Scientist: A phenylalanine juts from the first helix of our target, the flagellar protein FliO/FliZ from Oceanospirillales, toward a 67-residue minibinder.

The target sequence is MGSFQWFIVALIVMAGLGYWNYQRIDGQRKQLVSAGFQISDDLKGNPGLLVSTSQRQVAVLVPSGYLRLSFDQLKDAEIRFRSGAEVETDFRIALLLEGAPVPEVEIRYSNEHTVEIALKKLQQLTGL

The starting binder is SLAEYIRAFLEFVYEKGGIEALELALFQAQDAYDIFEENGLVDEEVEEFYLEFVRQFNKLFEEFSND

Colleague: That is target Phe7, which meets the binder's second and third helices. All structures and binding effects here are computed predictions, not measurements.

Scientist: What does the binder mutation A29L do?

Colleague: It is predicted to be very helpful, and becomes the running best. On helix 2, Ala29 only grazes target Phe7 and Leu11, whereas leucine rests against both, probably filling a hydrophobic gap.

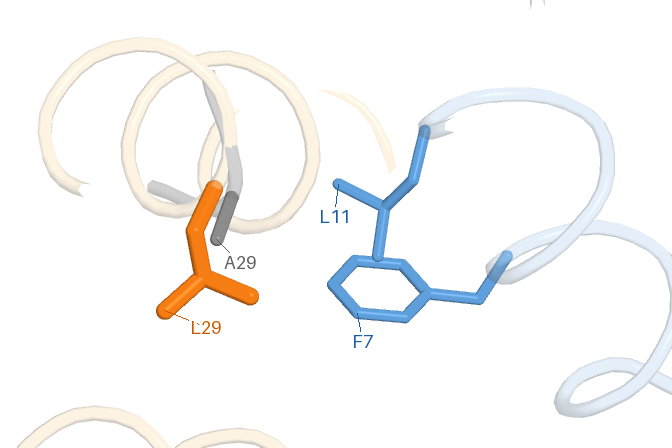
A29L beside target Phe7 and Leu11, with the old side chain gray, the new one orange and target residues blue. Only one of the repeated predictions is pictured each time, with dashes for its possible hydrogen bonds; only those that persist from model to model count as bonds in the text.

Scientist: And Q28S, next door?

Colleague: Helpful, by the prediction, so it is kept. Glutamine's hydrogen bond to the backbone of target Met14 gives way to serine packing against Met14 and Ala15. Binder Leu24 also reaches target Gly18 and Tyr19, suggesting that a smaller residue lets the helices settle closer.

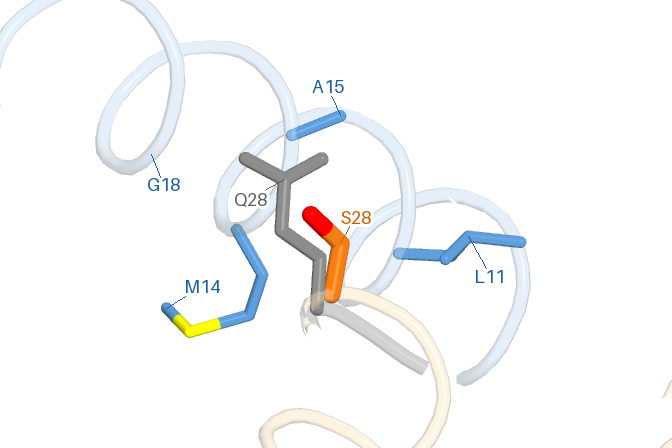
Q28S with target Leu11, Met14, Ala15 and Gly18.

Scientist: What about I35L, L41I, D43L and F61I together?

Colleague: That variant is predicted to be very harmful, with no reliable binding position. In the running best, Ile35 meets target Met14, loop residue Leu41 hydrogen-bonds to target Ser3, and Phe61 covers target Ser110, Asn111 and Thr114. No single mutation can be blamed.

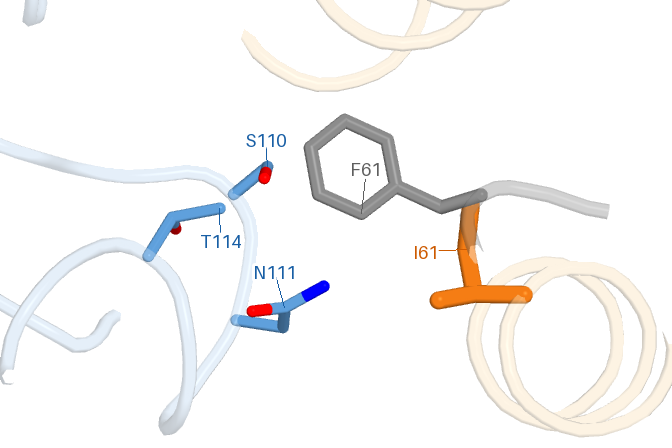
F61I with target Ser110, Asn111 and Thr114.

Scientist: How does S28P fare?

Colleague: The prediction is strongly harmful. Proline still touches target Met14 and Ala15, but binder Leu24 shifts toward target Tyr22, and binder Glu23 loses its hydrogen bond to target Ser110. Lacking a backbone amide hydrogen, proline probably distorts helix 2.

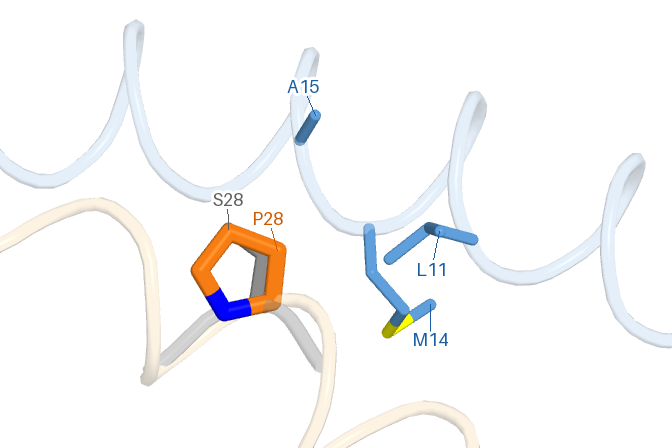
S28P with target Leu11, Met14 and Ala15.

Scientist: Suppose F27Q, F36W, E37R and V46W are combined?

Colleague: They are predicted to be very harmful, leaving the binder's placement uncertain. Binder Phe27 had lain against target Asn46, Arg108, Tyr109 and Ser110, while binder Phe36 and Val46 flanked target Phe7. Tryptophans may crowd that ring, and reversing binder Glu37's charge may repel its partner, target Arg82.

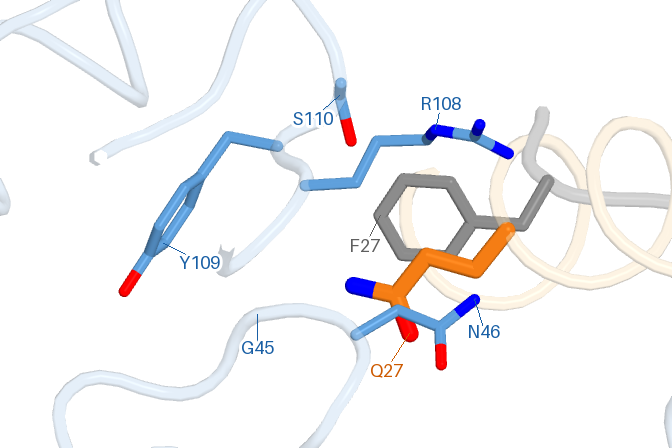
F27Q with target Asn46, Arg108, Tyr109 and Ser110.

Scientist: And L24Y, L26N, L29I and F61N?

Colleague: This set is also expected to be very harmful, and yields no trustworthy complex. It alters binder Leu24 and Leu29, which face the target's first helix, and makes two hydrophobic neighbours of target Ser110 polar. Disturbing both patches may be too much.

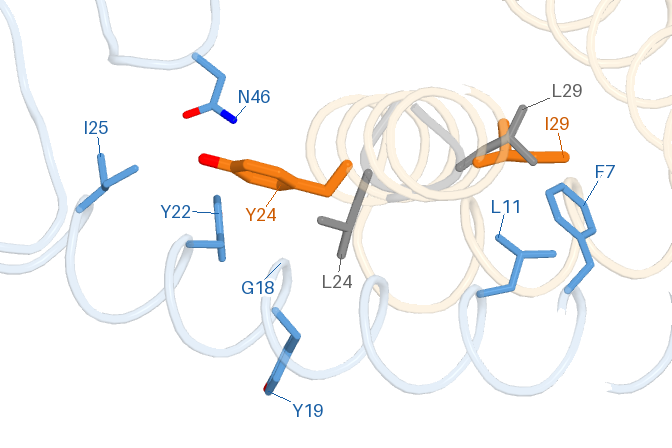
L24Y and L29I with target Phe7, Leu11, Gly18 and Tyr19.

Scientist: What happens with Q30D?

Colleague: It is predicted to be harmful. Binder Gln30 lies against target Asp90. Aspartate gains a salt bridge to target Arg82 but puts negative charge beside Asp90, and that repulsion plausibly outweighs the gain.

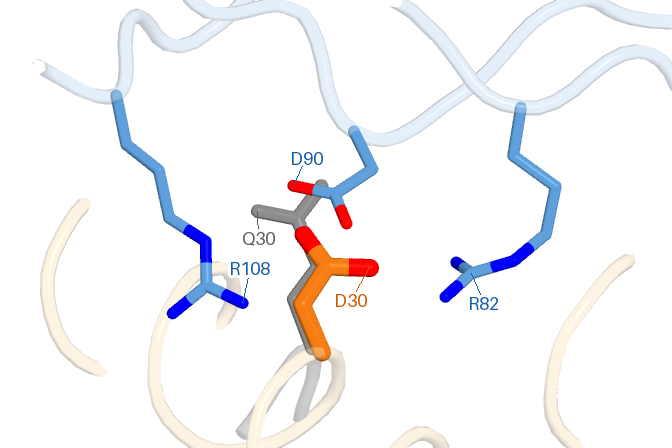
Q30D with target Arg82, Asp90 and Arg108.

Scientist: What about Y50T, on helix 3?

Colleague: Harmful, according to the prediction. Tyrosine leans on target Arg82 and hydrogen-bonds to Thr89, while threonine merely brushes target Phe7. It seems too short to reach that loop.

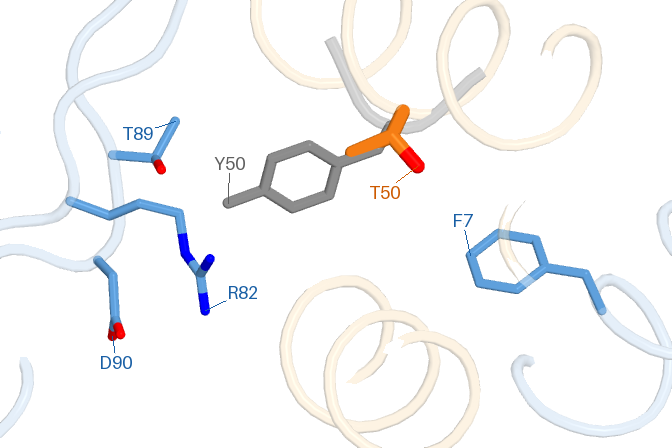
Y50T with target Phe7, Arg82, Thr89 and Asp90.

Scientist: And R55K?

Colleague: It is predicted to be harmless but no gain, so the running best still carries just A29L and Q28S. In this background neither side chain holds a lasting target contact, and the charge is conserved.

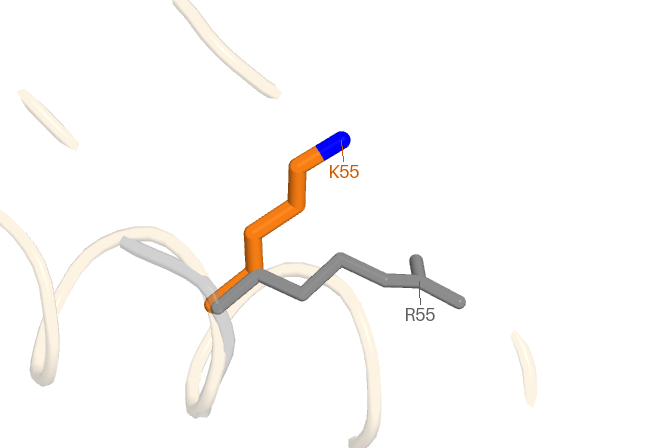
R55K, with no target residue near enough to draw.

Scientist: How about F36Q, E37Q, E45L and N58M?

Colleague: Together they are predicted to be very harmful. Binder residue 36 keeps target Phe7 but trades packing against Trp6 for a hydrogen bond to the Ser3 backbone. Binder residue 37 loses its salt bridge to target Arg82. The new leucine still meets target Phe4, and the methionine makes little contact. Lost aromatic packing and charge pairing could both matter.

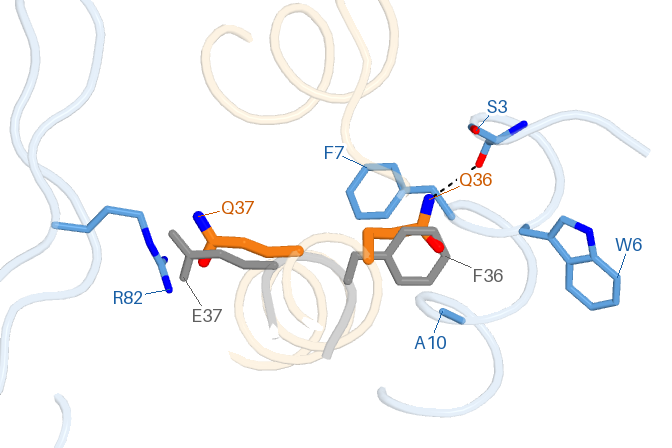
F36Q and E37Q with target Ser3, Trp6, Phe7 and Arg82.

Scientist: What comes of Q30I, D34K, L51V and L60V?

Colleague: This variant is predicted to be helpful and becomes the running best. Binder Asp34 had paired with target Arg82 and Arg108 while sitting near Asp90; lysine pairs with Asp90 instead, though close to Arg108's positive charge. Binder Ile30 stays against Asp90, Val51 gains packing with target Glu86 and Val87, and binder Val60 has no steady partner. The credit belongs to the set.

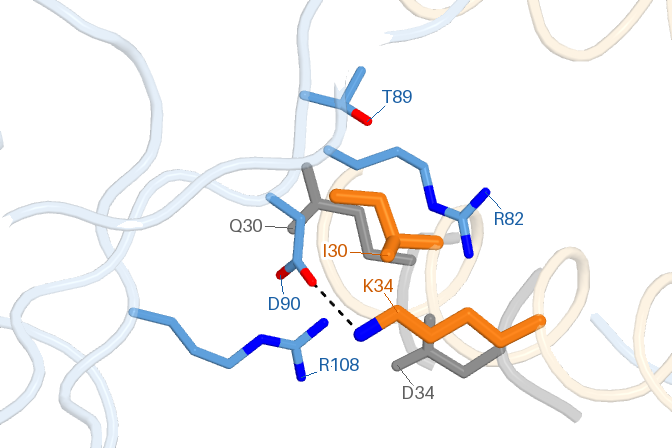
D34K and Q30I with target Arg82, Thr89, Asp90 and Arg108.

Scientist: And A3P, A21G, I35L and R55K?

Colleague: The combination is predicted to be helpful, and all four carry forward. Binder positions 3 and 21 make no lasting target contact, and Leu35 meets target Met14 as isoleucine did. Binder Arg55 pairs with target Glu86 in this background; lysine keeps that bridge and adds packing against Val87. Binder Lys34 no longer sits near target Arg108, though binder Glu20 loses target Tyr22. Eased repulsion may contribute, but the contacts give no clear cause.

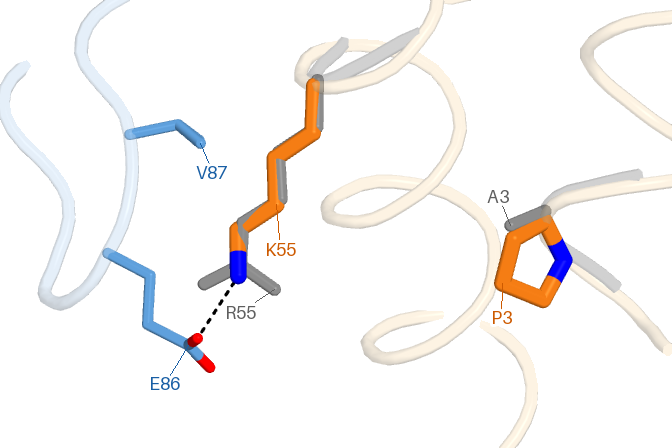
R55K and A3P, with target Glu86 and Val87.

Scientist: What does Y5S do?

Colleague: It is predicted to be harmless, changing little, and is not kept. Neither tyrosine nor serine engages the target steadily from this spot on helix 1.

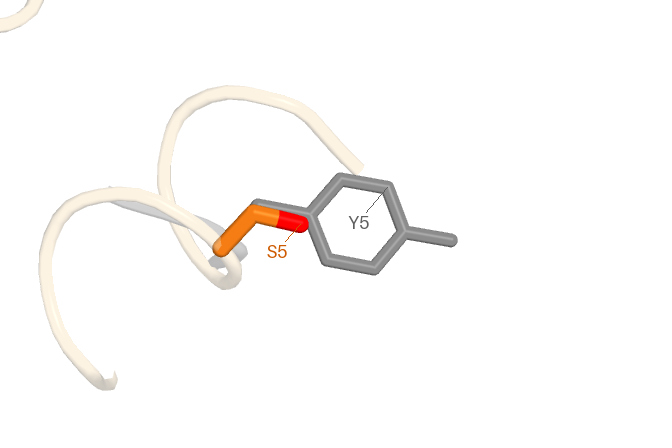
Y5S, with no target residue within drawing range.

Scientist: And L26N by itself?

Colleague: Harmless too, in the prediction, and leucine stays. Leucine rests against target Ser110 while asparagine hardly reaches it, so that contact appears dispensable here.

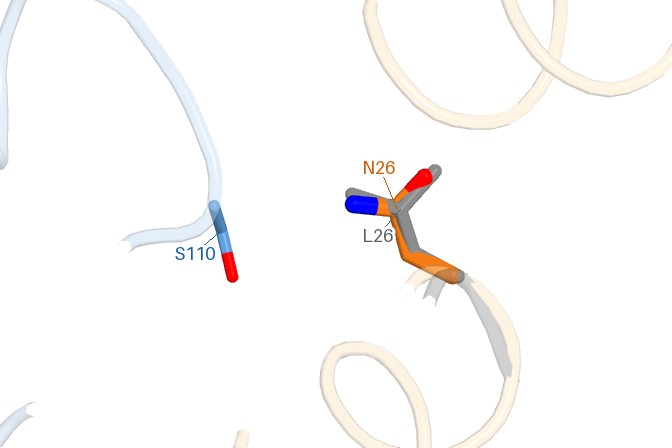
L26N beside target Ser110.

Scientist: What about F27E, S28E, A32L and L35V?

Colleague: That variant is predicted to be very harmful. Binder Glu27 hydrogen-bonds to target Asn46 but gives up Tyr109, and binder Glu28 lacks the hydrogen bond serine now makes to the backbone of target Ala15. The new leucine extends to target Met14, which the valine loses. Added bulk between the helices and the missing ring are plausible causes.

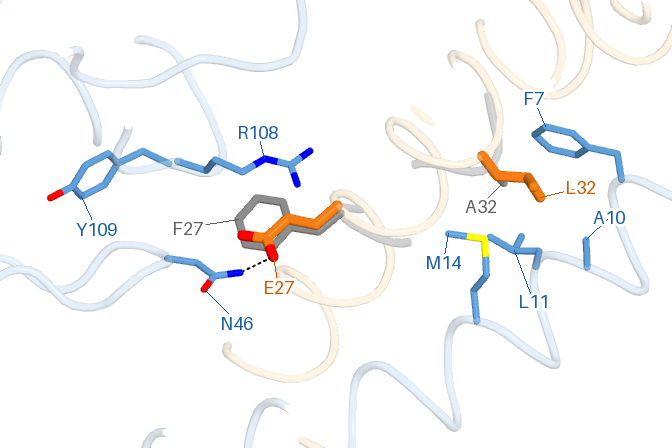
A32L and F27E with target Phe7, Met14, Asn46, Arg108 and Tyr109.

Scientist: And F27W, I30R, L35Y and F61H?

Colleague: They are predicted to be harmful. Tryptophan adds contact with target Ser110, arginine pairs with target Asp90, and histidine hydrogen-bonds to target Ser110 and Asn111 where phenylalanine had packed. However, binder Lys34 loses its bridge to Asp90, and the tyrosine scarcely meets target Met14. The new polar contacts may not repay those they displace.

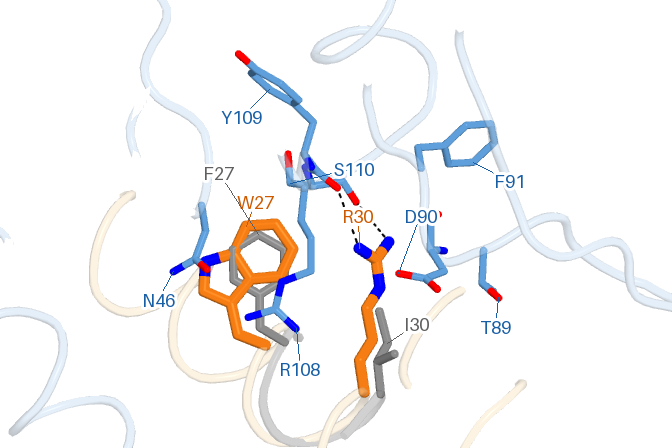
F27W and I30R with target Asn46, Asp90, Arg108, Tyr109 and Ser110.

Scientist: Which design is best overall?

Colleague: The one carrying A3P, A21G, Q28S, A29L, Q30I, D34K, I35L, L51V, R55K and L60V. It is predicted to be far better than the start, with a confidently modelled interface.

Its sequence is SLPEYIRAFLEFVYEKGGIEGLELALFSLIDAYKLFEENGLVDEEVEEFYVEFVKQFNKVFEEFSND

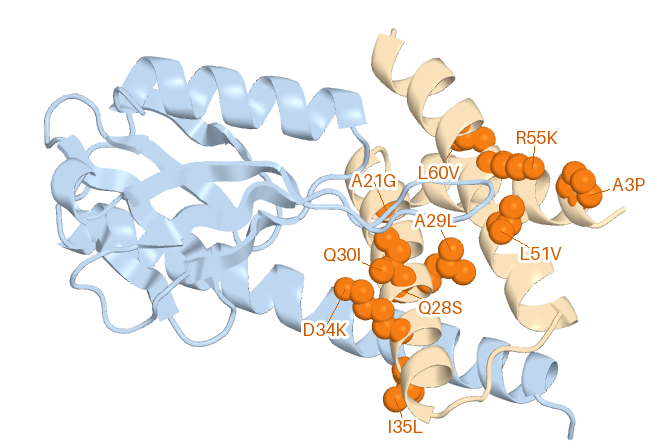
The final complex, with the target pale blue, the binder pale orange and side chains that differ from the start as orange spheres.

Scientist: So what does this target want from a binder?

Colleague: The predictions favor hydrophobic cover for its first helix, around Phe7, Leu11 and Met14. Single mutations support leucine at binder position 29 and a small serine at 28, with Ala32, Leu35, Phe36, Val46 and Phe49 completing that face.

Against the target's loops, they favor a long, hydrogen-bonding tyrosine at binder position 50. With support only from combined mutations, they also favor phenylalanines at 27 and 61, an uncharged residue at 30, and binder Lys34, Glu37 and Lys55 opposite target Asp90, Arg82 and Glu86, respectively. They disfavor proline at binder position 28, negative charge at 30, a short side chain at 50, and replacing several of the interface's aromatic residues at once.